# An antibody Fv on the helix and sheet of a LAMTOR5-like protein

The surface covered by this binder has two parts: a helix near the target's N-terminus and a neighboring group of β-strands, with short loops at the edges. Both mix charged and hydrophobic side chains. The target is a ragulator complex protein LAMTOR5-like from Comatulida, possibly a single domain of it.

Target sequence: MEGELDIQLDKTMNAPGVTGVICTDQQGLCLGVKGESLSQSAGLVTGLAQQAALLSSDGSKVPVVCLEYEKGNILIKSEKGVSMAVRKVKL

Starting Fv: VH: QVQLQESGPGLVKPSETLSVTCTVSGGSISWFSTDWGWIRQPPGKGLEWIGSINSFEFTLYNPSLKSRVTISVDTSKNQFSLKLSSVTAADTAVYYCARIGVVPIDPGGKTFAYFFDHWGQGTLVTVSS VL: DIQMTQSPSTLSASVGDSVTITCRASQSIGKSLAWYQQKPGKAPKLLIYKASTLQSGVPSRFSGSGSGTEFTLTISSLQPDDFATYYCQQSNGYTDTFGQGTKLEIK

Structure prediction before any mutation:
Amino acid sequence: MEGELDIQLDKTMNAPGVTGVICTDQQGLCLGVKGESLSQSAGLVTGLAQQAALLSSDGSKVPVVCLEYEKGNILIKSEKGVSMAVRKVKL
Amino acid sequence: QVQLQESGPGLVKPSETLSVTCTVSGGSISWFSTDWGWIRQPPGKGLEWIGSINSFEFTLYNPSLKSRVTISVDTSKNQFSLKLSSVTAADTAVYYCARIGVVPIDPGGKTFAYFFDHWGQGTLVTVSS
Amino acid sequence: DIQMTQSPSTLSASVGDSVTITCRASQSIGKSLAWYQQKPGKAPKLLIYKASTLQSGVPSRFSGSGSGTEFTLTISSLQPDDFATYYCQQSNGYTDTFGQGTKLEIK
């Protein structure tokens, strides 16, 4: 079933420099993935996002985890029980 | 219900930086697949797209303005902002912020239509000595 | 960069008339076109997206058509509330371009 999630993943893949995207549920189950696979990291993506949310002092904020590498980064965040990670190269 | 409101300086001197902030209420700027945009309108003239930003802070800019434009977010305040450097009288305009909607053109397709489905009321910024 | 040209620039009509406004793209944009209505001193309001899909709450006397490079907005049975300026907008997800606008005036 192609639904709103598939639209979100495809839209995210269209952003400049994005090479991969994954979406996971609260338990770390992969709900969808596009591009360079992050599916083996689904549990880690979810865990990082959940721990980062605990560090927020403002309960209304949604923090973004950035894993910075020499050639690019991985950006991770959660909202409404869903986590998303985006792999991006430097342009 | 999402509501947007611009806050700007009213008056900016030539060569300085114009700064406008959009405050979002009734929704979160961090929601997935929701993009936010800036549009301006010189008095008595048409609409000009300035740029957009998404929930991961990826930006797209109008090529004619790209060298002077920065769009940013402040998730703690649920705000996104526009900075336009090196302004001239030609940058005098009403500045609007807007929410960007998206739909697929065809079911199951990979092409999308984008549109501004919610607008702020606009704030006039005048560039004058 | 994609250019959007609207015609006419100004259109005069009476209540009850039907009018058509045309928008032309410099290259094919498929159906990635939206129409907006703007009244003096107000922000634009979305009418139609994806060339022909009516936004929720917009009266059915508004309709859009077209694909590729040629698009029309038709307003049937004009009401006093319809006298405004109309803009088309293309968006491909990378850049957006507005037409220059069409002012619809009461005759």

Binder residues carry the prefix H: (heavy chain) or L: (light chain), and target residues have none. Numbering runs sequentially along each chain. All structures and outcomes here are computed, not measured. Each variant is built on, and compared with, the baseline, meaning the best design so far.

## H: serine 30 to glycine, phenylalanine 32 to arginine and tyrosine 114 to phenylalanine

The model estimates that these swaps together diminish binding. In the baseline, H:Ser30 hydrogen-bonds to Lys77 and Glu79, H:Phe32 lies against Lys77, Val82 and Met84, and H:Tyr114 rests on Lys11. The variant cannot be placed reliably. Arginine seems ill suited to a greasy patch beside a lysine, but no swap can be singled out.

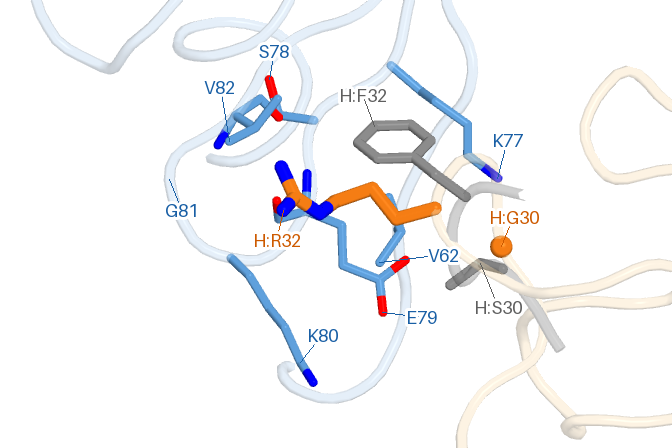
The H:Gly30 and H:Arg32 swaps laid onto the earlier pose near Val62, Lys77, Glu79 and Val82, with old side chains gray, new ones orange and target residues blue. These views use one predicted model apiece and draw its polar contacts as dashes; the discussion ignores those that don't recur across predictions.

## H: tryptophan 31 to serine

Applied to this CDR-H1 position, serine is predicted to benefit binding. The tryptophan leans on Glu79 and Lys80 and makes a backbone hydrogen bond to Glu79, which serine only grazes. H:Ser30 also loses its bond to Glu79, but the backbone of H:Phe32 gains one. Removing bulk may let the loop settle better against the strand. This variant becomes the baseline.

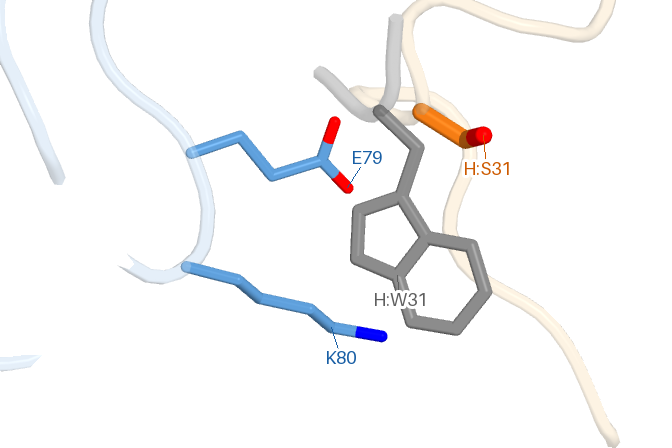
H: tryptophan 31 to serine, beside Glu79 and Lys80.

## H: tyrosine 114 to tryptophan

Predicted binding deteriorates sharply with this CDR-H3 swap. The tyrosine only brushes Lys11 and Asn14, and with tryptophan no dependable pose emerges. The larger ring may not fit between loop and helix.

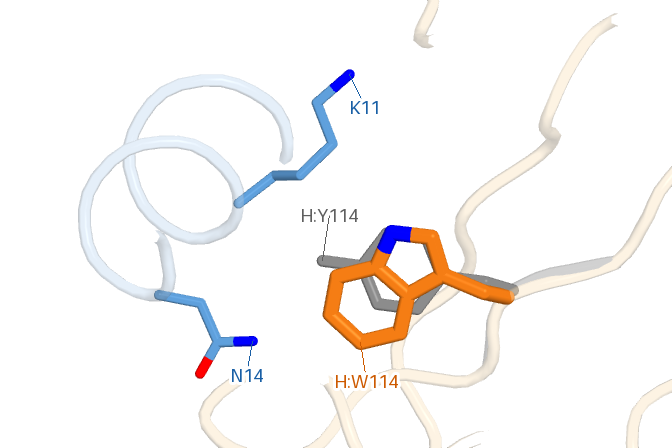
H: tyrosine 114 to tryptophan, with Lys11 and Asn14.

## H: serine 33 to arginine

Against the baseline, this variant likely loses by a wide margin. The serine sits lightly against Gln8 and Lys11, while the arginine variant has no trustworthy placement. A long, positive side chain could both crowd the helix and repel Lys11.

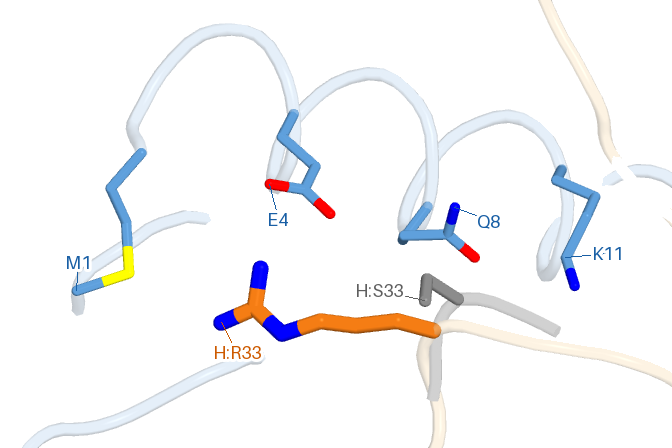
H: serine 33 to arginine, near Glu4, Gln8 and Lys11.

## H: glycine 109 to histidine

The computed effect on target engagement is a large improvement. Glycine, lacking a side chain, scarcely reaches Asp10. Histidine hydrogen-bonds to Asp6 and Asp10 and lies against both and Ile7. Its ring offers polar nitrogens to the carboxylates and a flat face to the isoleucine, which apparently outweighs a lost bond between L:Tyr94 and the Asn14 backbone. The swap is carried forward.

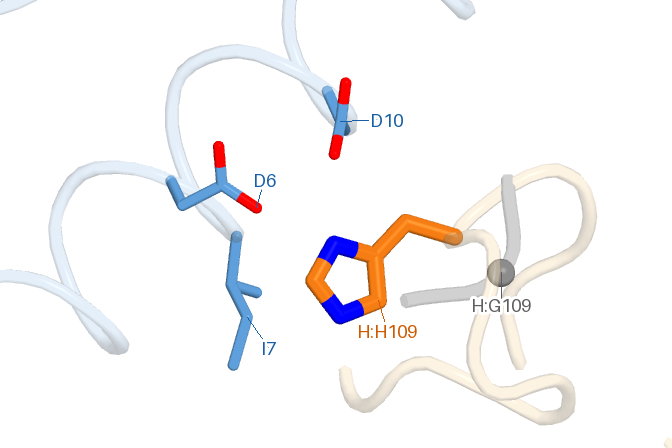
H: glycine 109 to histidine, with Asp6, Ile7 and Asp10.

## H: phenylalanine 112 to leucine

This variant's predicted binding is judged about equal to the baseline's. Leucine keeps the ring's contact with Asp10 and Lys11 but not Asn14. H:His109 loses its bond to Asp10, while H:Phe32, H:Asp35 and H:Tyr114 gain contact with Lys11. A smaller hydrophobe seems adequate, though the baseline retains phenylalanine.

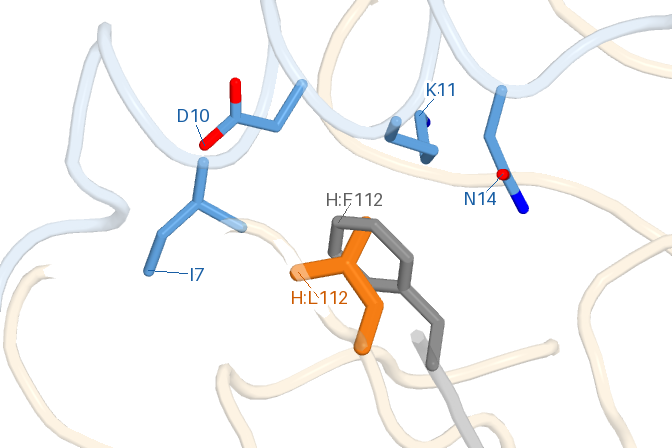
H: phenylalanine 112 to leucine, beside Asp10, Lys11 and Asn14.

## H: lysine 110 to proline

The model estimates that proline greatly weakens binding. Old and new residues alike only skim Asn14. Next door, however, H:His109 loses its bonds to Asp6 and Asp10 and its contact with Ile7, and a restored L:Tyr94 bond to Asn14 does not compensate. Proline's constrained backbone probably pulls the histidine out of position.

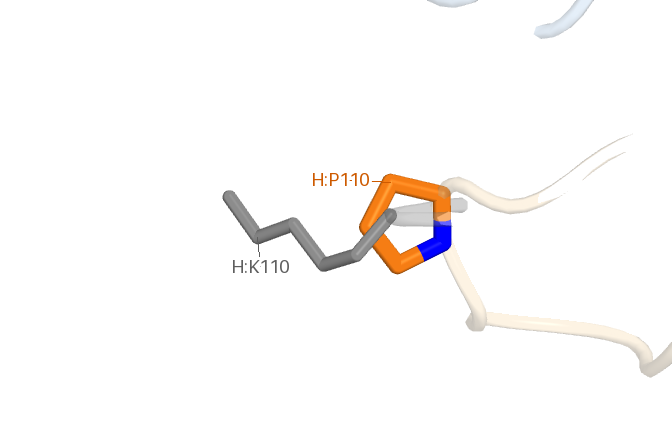
H: lysine 110 to proline, with no target residue close enough to draw.

## H: threonine 34 to aspartate

In this binder, the swap is predicted to be neutral. Neither residue does more than graze Lys11, so the new charge finds no firm partner. Contacts appear elsewhere, including H:Phe32 with Val82 and H:Phe56 with Ile76, without evident benefit. The baseline stands.

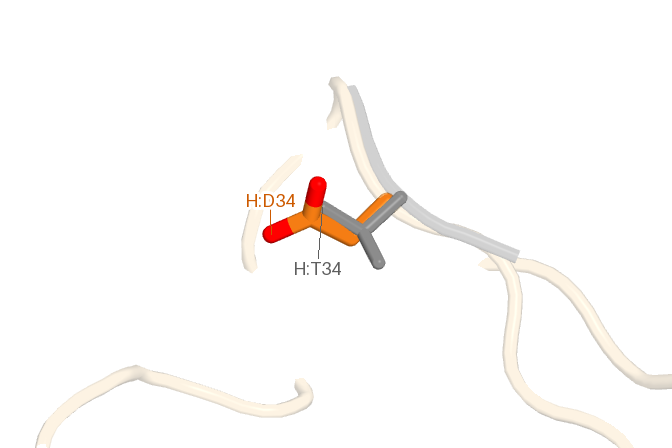
H: threonine 34 to aspartate, with no target residue within drawing range.

## H: tyrosine 114 to asparagine

Modelled binding holds steady. In the current baseline the tyrosine hydrogen-bonds to Asn14, whereas asparagine makes no lasting contact. Gains elsewhere may offset this: L:Tyr94 bonds to the Asn14 backbone, the H:Ser33 backbone bonds to Lys11, and H:Phe32 meets Gln8. The position seems to accept shrinking more readily than enlargement, but the swap is not kept.

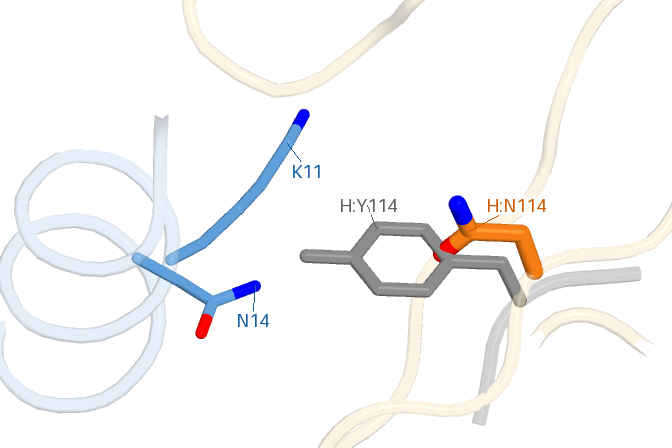
H: tyrosine 114 to asparagine, with Lys11 and Asn14.

## H: phenylalanine 58 to threonine, lysine 110 to proline and phenylalanine 112 to leucine

Compared with the baseline, this combination likely loses on binding. In CDR-H2, H:Thr58 trades the ring's contacts with Leu75, Val86 and Lys88 for contact with Ala15 and a hydrogen bond to Lys88. H:Leu112 again lets go of Asn14, and H:Pro110 only brushes Asp10. H:His109 suffers the same losses as with proline alone, making that swap the leading suspect.

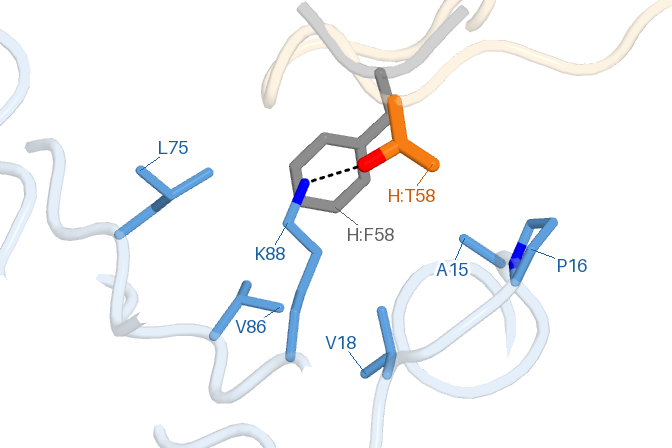
H: phenylalanine 58 to threonine, among Ala15, Leu75, Val86 and Lys88.

## H: phenylalanine 112 to aspartate

The expected effect is a steep drop in engagement. The ring covers Asp10, Lys11 and Asn14, while the aspartate variant yields no reliable pose. Since leucine is tolerated, the likely problem is replacing a nonpolar surface with a negative charge beside Asp10.

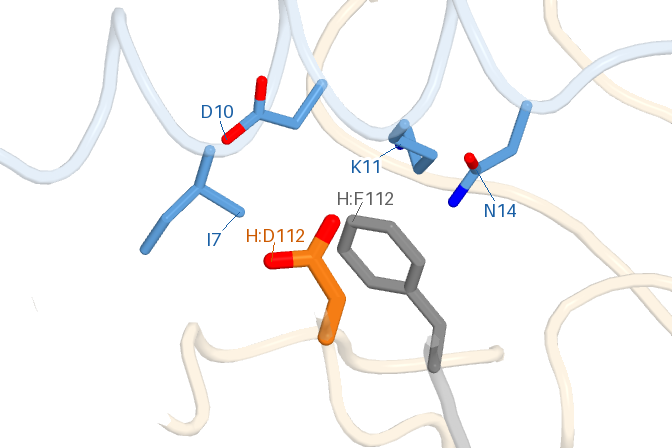
H: phenylalanine 112 to aspartate, near Ile7, Asp10, Lys11 and Asn14.

## H: serine 33 to histidine and phenylalanine 112 to leucine, with L: tyrosine 94 to tryptophan

Set against the baseline, this variant is predicted to bind less well. H:His33 presses on Gln8, which serine only grazes. L:Trp94 keeps the Pro16 contact and bonds to the Asn14 backbone. H:Leu112 behaves as before, and H:His109 again loses its bond to Asp10. Leucine alone is neutral, so suspicion falls on the two enlargements or on the combination, though the contacts show no clear cause.

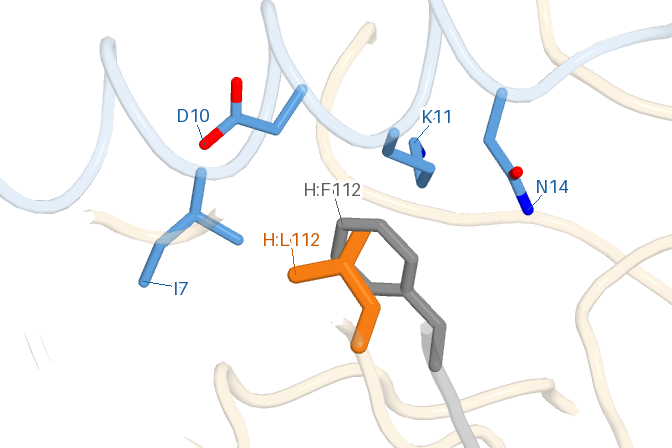
H: phenylalanine 112 to leucine, with Ile7, Asp10, Lys11 and Asn14.

## H: proline 107 to glutamate

The model estimates essentially no change in binding. Neither residue keeps any contact with the target, so this part of CDR-H3 probably faces solvent, where a charge is easily accommodated. The baseline keeps proline.

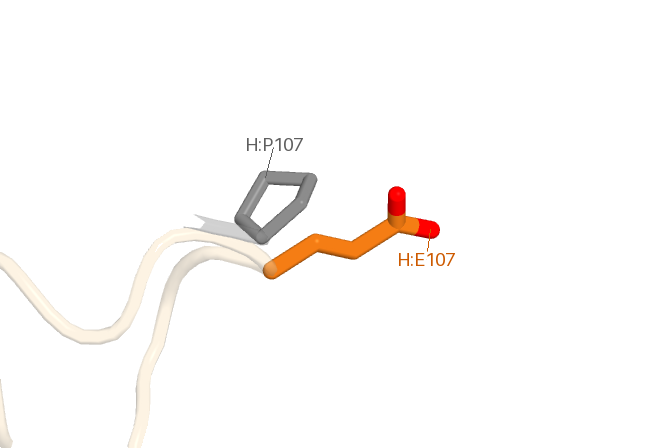
H: proline 107 to glutamate, with no target residue near enough to show.

## H: serine 31 to phenylalanine

Here an aromatic ring is predicted to be detrimental. Where serine just reaches Glu79, phenylalanine spreads over Lys77, Ser78, Glu79, Val82 and Met84 and makes a backbone bond to Glu79. But H:Phe32 loses Lys77 and Ser78, and H:Ser30 loses its backbone bond to Lys77. The neighboring rings appear to compete for one patch. As with tryptophan, more contact at this position does not make a better design.

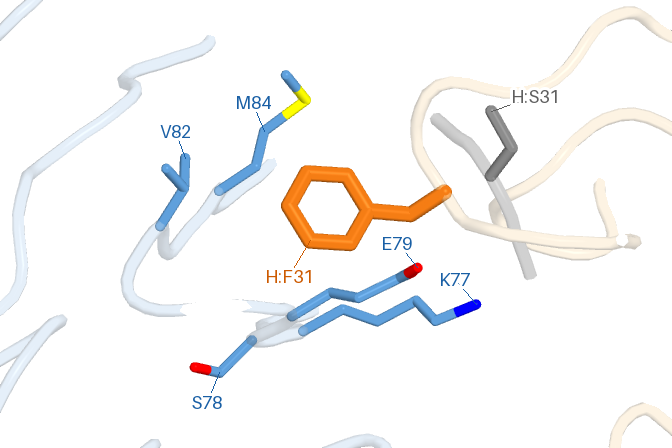
H: serine 31 to phenylalanine, against Lys77, Glu79, Val82 and Met84.

## H: phenylalanine 32 to leucine

Computed binding falls below the baseline's. Leucine preserves the backbone bonds to Gln8 and Glu79 and still touches Lys77 and Glu79, but gives up Ser78 and Met84. The broad ring seems necessary to span this patch and reach the methionine.

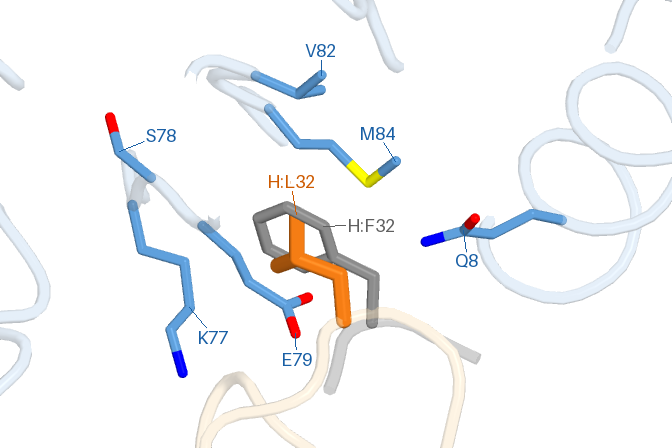
H: phenylalanine 32 to leucine, with Gln8, Lys77, Ser78, Glu79 and Met84.

## H: threonine 34 to aspartate, asparagine 54 to aspartate and phenylalanine 58 to threonine

Against the baseline, this combination likely wins on binding. H:Asp34 makes no lasting contact, while H:Asp54 comes lightly against Lys11 and Ala15, which asparagine does not. H:Thr58 leaves Leu75 and Val86, rests on Ala15 and Pro16, and hydrogen-bonds to Lys88. H:Phe56 gains contact with Thr12 and a backbone bond to Lys88.

CDR-H2 may be better seated, and added negative charge may suit the nearby lysines. The swap at H:34 is neutral alone, but the other two are never isolated, so the credit belongs to the set. All three enter the baseline.

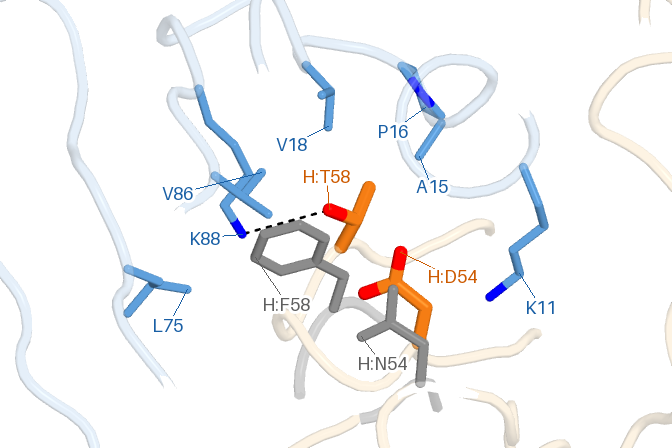
H: phenylalanine 58 to threonine and asparagine 54 to aspartate, near Lys11, Ala15, Pro16 and Lys88.

## H: aspartate 35 to tyrosine

The predicted effect is reduced engagement. Aspartate forms a salt bridge with Lys11, while tyrosine lies along that residue and hydrogen-bonds to its backbone. H:Ser33 gains a backbone bond to Lys11, and H:Phe56 loses Thr12. The neutral contacts apparently cannot replace the charge pair.

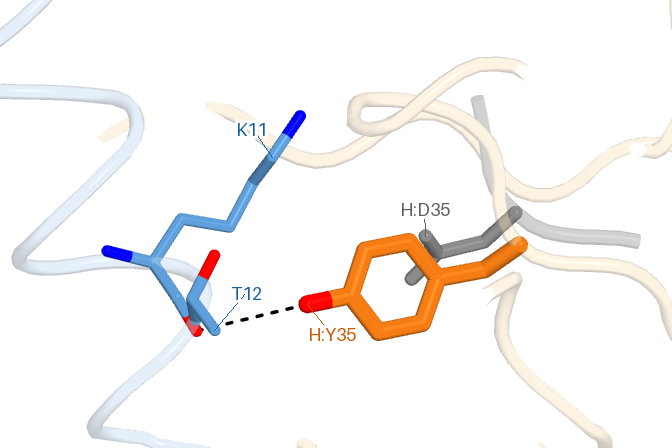
H: aspartate 35 to tyrosine, with Lys11 and Thr12.

## H: phenylalanine 32 to tyrosine, serine 55 to alanine and tyrosine 114 to proline

In the computed comparison, this variant's binding is judged worse. H:Tyr32 covers the same strand patch and bonds to the backbone of Lys77, Glu79 and Val82, but the bond to Gln8 disappears. H:Ala55 keeps serine's backbone bond to Lys77. H:Pro114 abandons Asn14, and H:His109 loses some contact with Asp6. Proline may distort CDR-H3, or the added hydroxyl may shift CDR-H1, but the effects cannot be separated.

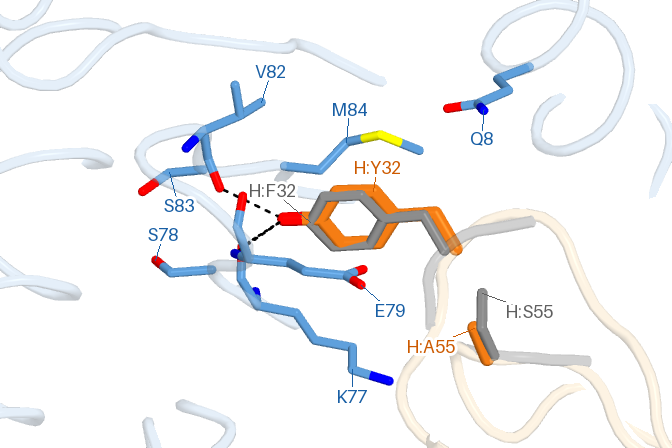
H: phenylalanine 32 to tyrosine and serine 55 to alanine, near Gln8, Lys77, Glu79 and Val82.

## The resulting design

The best design carries H:Ser31, H:Asp34, H:Asp54, H:Thr58 and H:His109. It is predicted to bind far better than the starting Fv, and its interface is modelled with confidence.

Final Fv: VH: QVQLQESGPGLVKPSETLSVTCTVSGGSISSFSDDWGWIRQPPGKGLEWIGSIDSFETTLYNPSLKSRVTISVDTSKNQFSLKLSSVTAADTAVYYCARIGVVPIDPGHKTFAYFFDHWGQGTLVTVSS VL: DIQMTQSPSTLSASVGDSVTITCRASQSIGKSLAWYQQKPGKAPKLLIYKASTLQSGVPSRFSGSGSGTEFTLTISSLQPDDFATYYCQQSNGYTDTFGQGTKLEIK

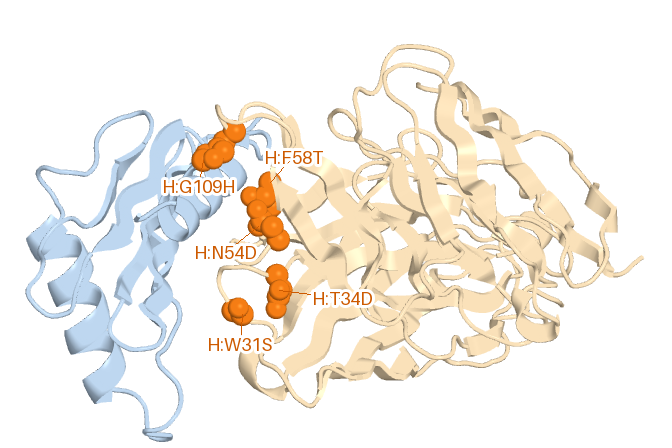
The whole final complex, with the target pale blue, the binder pale orange and side chains that differ from the start as orange spheres.

## What this target wants from a binder

On the helix, the predictions favor histidine at H:109, bonding to Asp6 and Asp10 while covering Ile7. They also favor aspartate at H:35 to pair with Lys11, and a hydrophobe at H:112, either phenylalanine or leucine. H:Pro104 and H:Val102 add nonpolar contact with Ile7 and Lys11.

On the strands, they favor phenylalanine at H:32, stretching from Lys77 to Met84, with a small neighbor at H:31. H:Phe56, never varied, covers Leu75, Met84 and Val86, and the backbones of H:Ser30 and H:Ser55 hold Lys77. Threonine at H:58 links the Ala15–Pro16 loop to Lys88 and is favored in company with aspartates at H:34 and H:54. H:Leu60 and L:Tyr94 rest on Pro16.

The predictions argue against large rings at H:31, arginine at H:33, tyrosine at H:35, aspartate at H:112, tryptophan at H:114 and proline at H:110. Added bulk is best placed where it reaches uncovered surface without displacing a neighbor that is already well seated.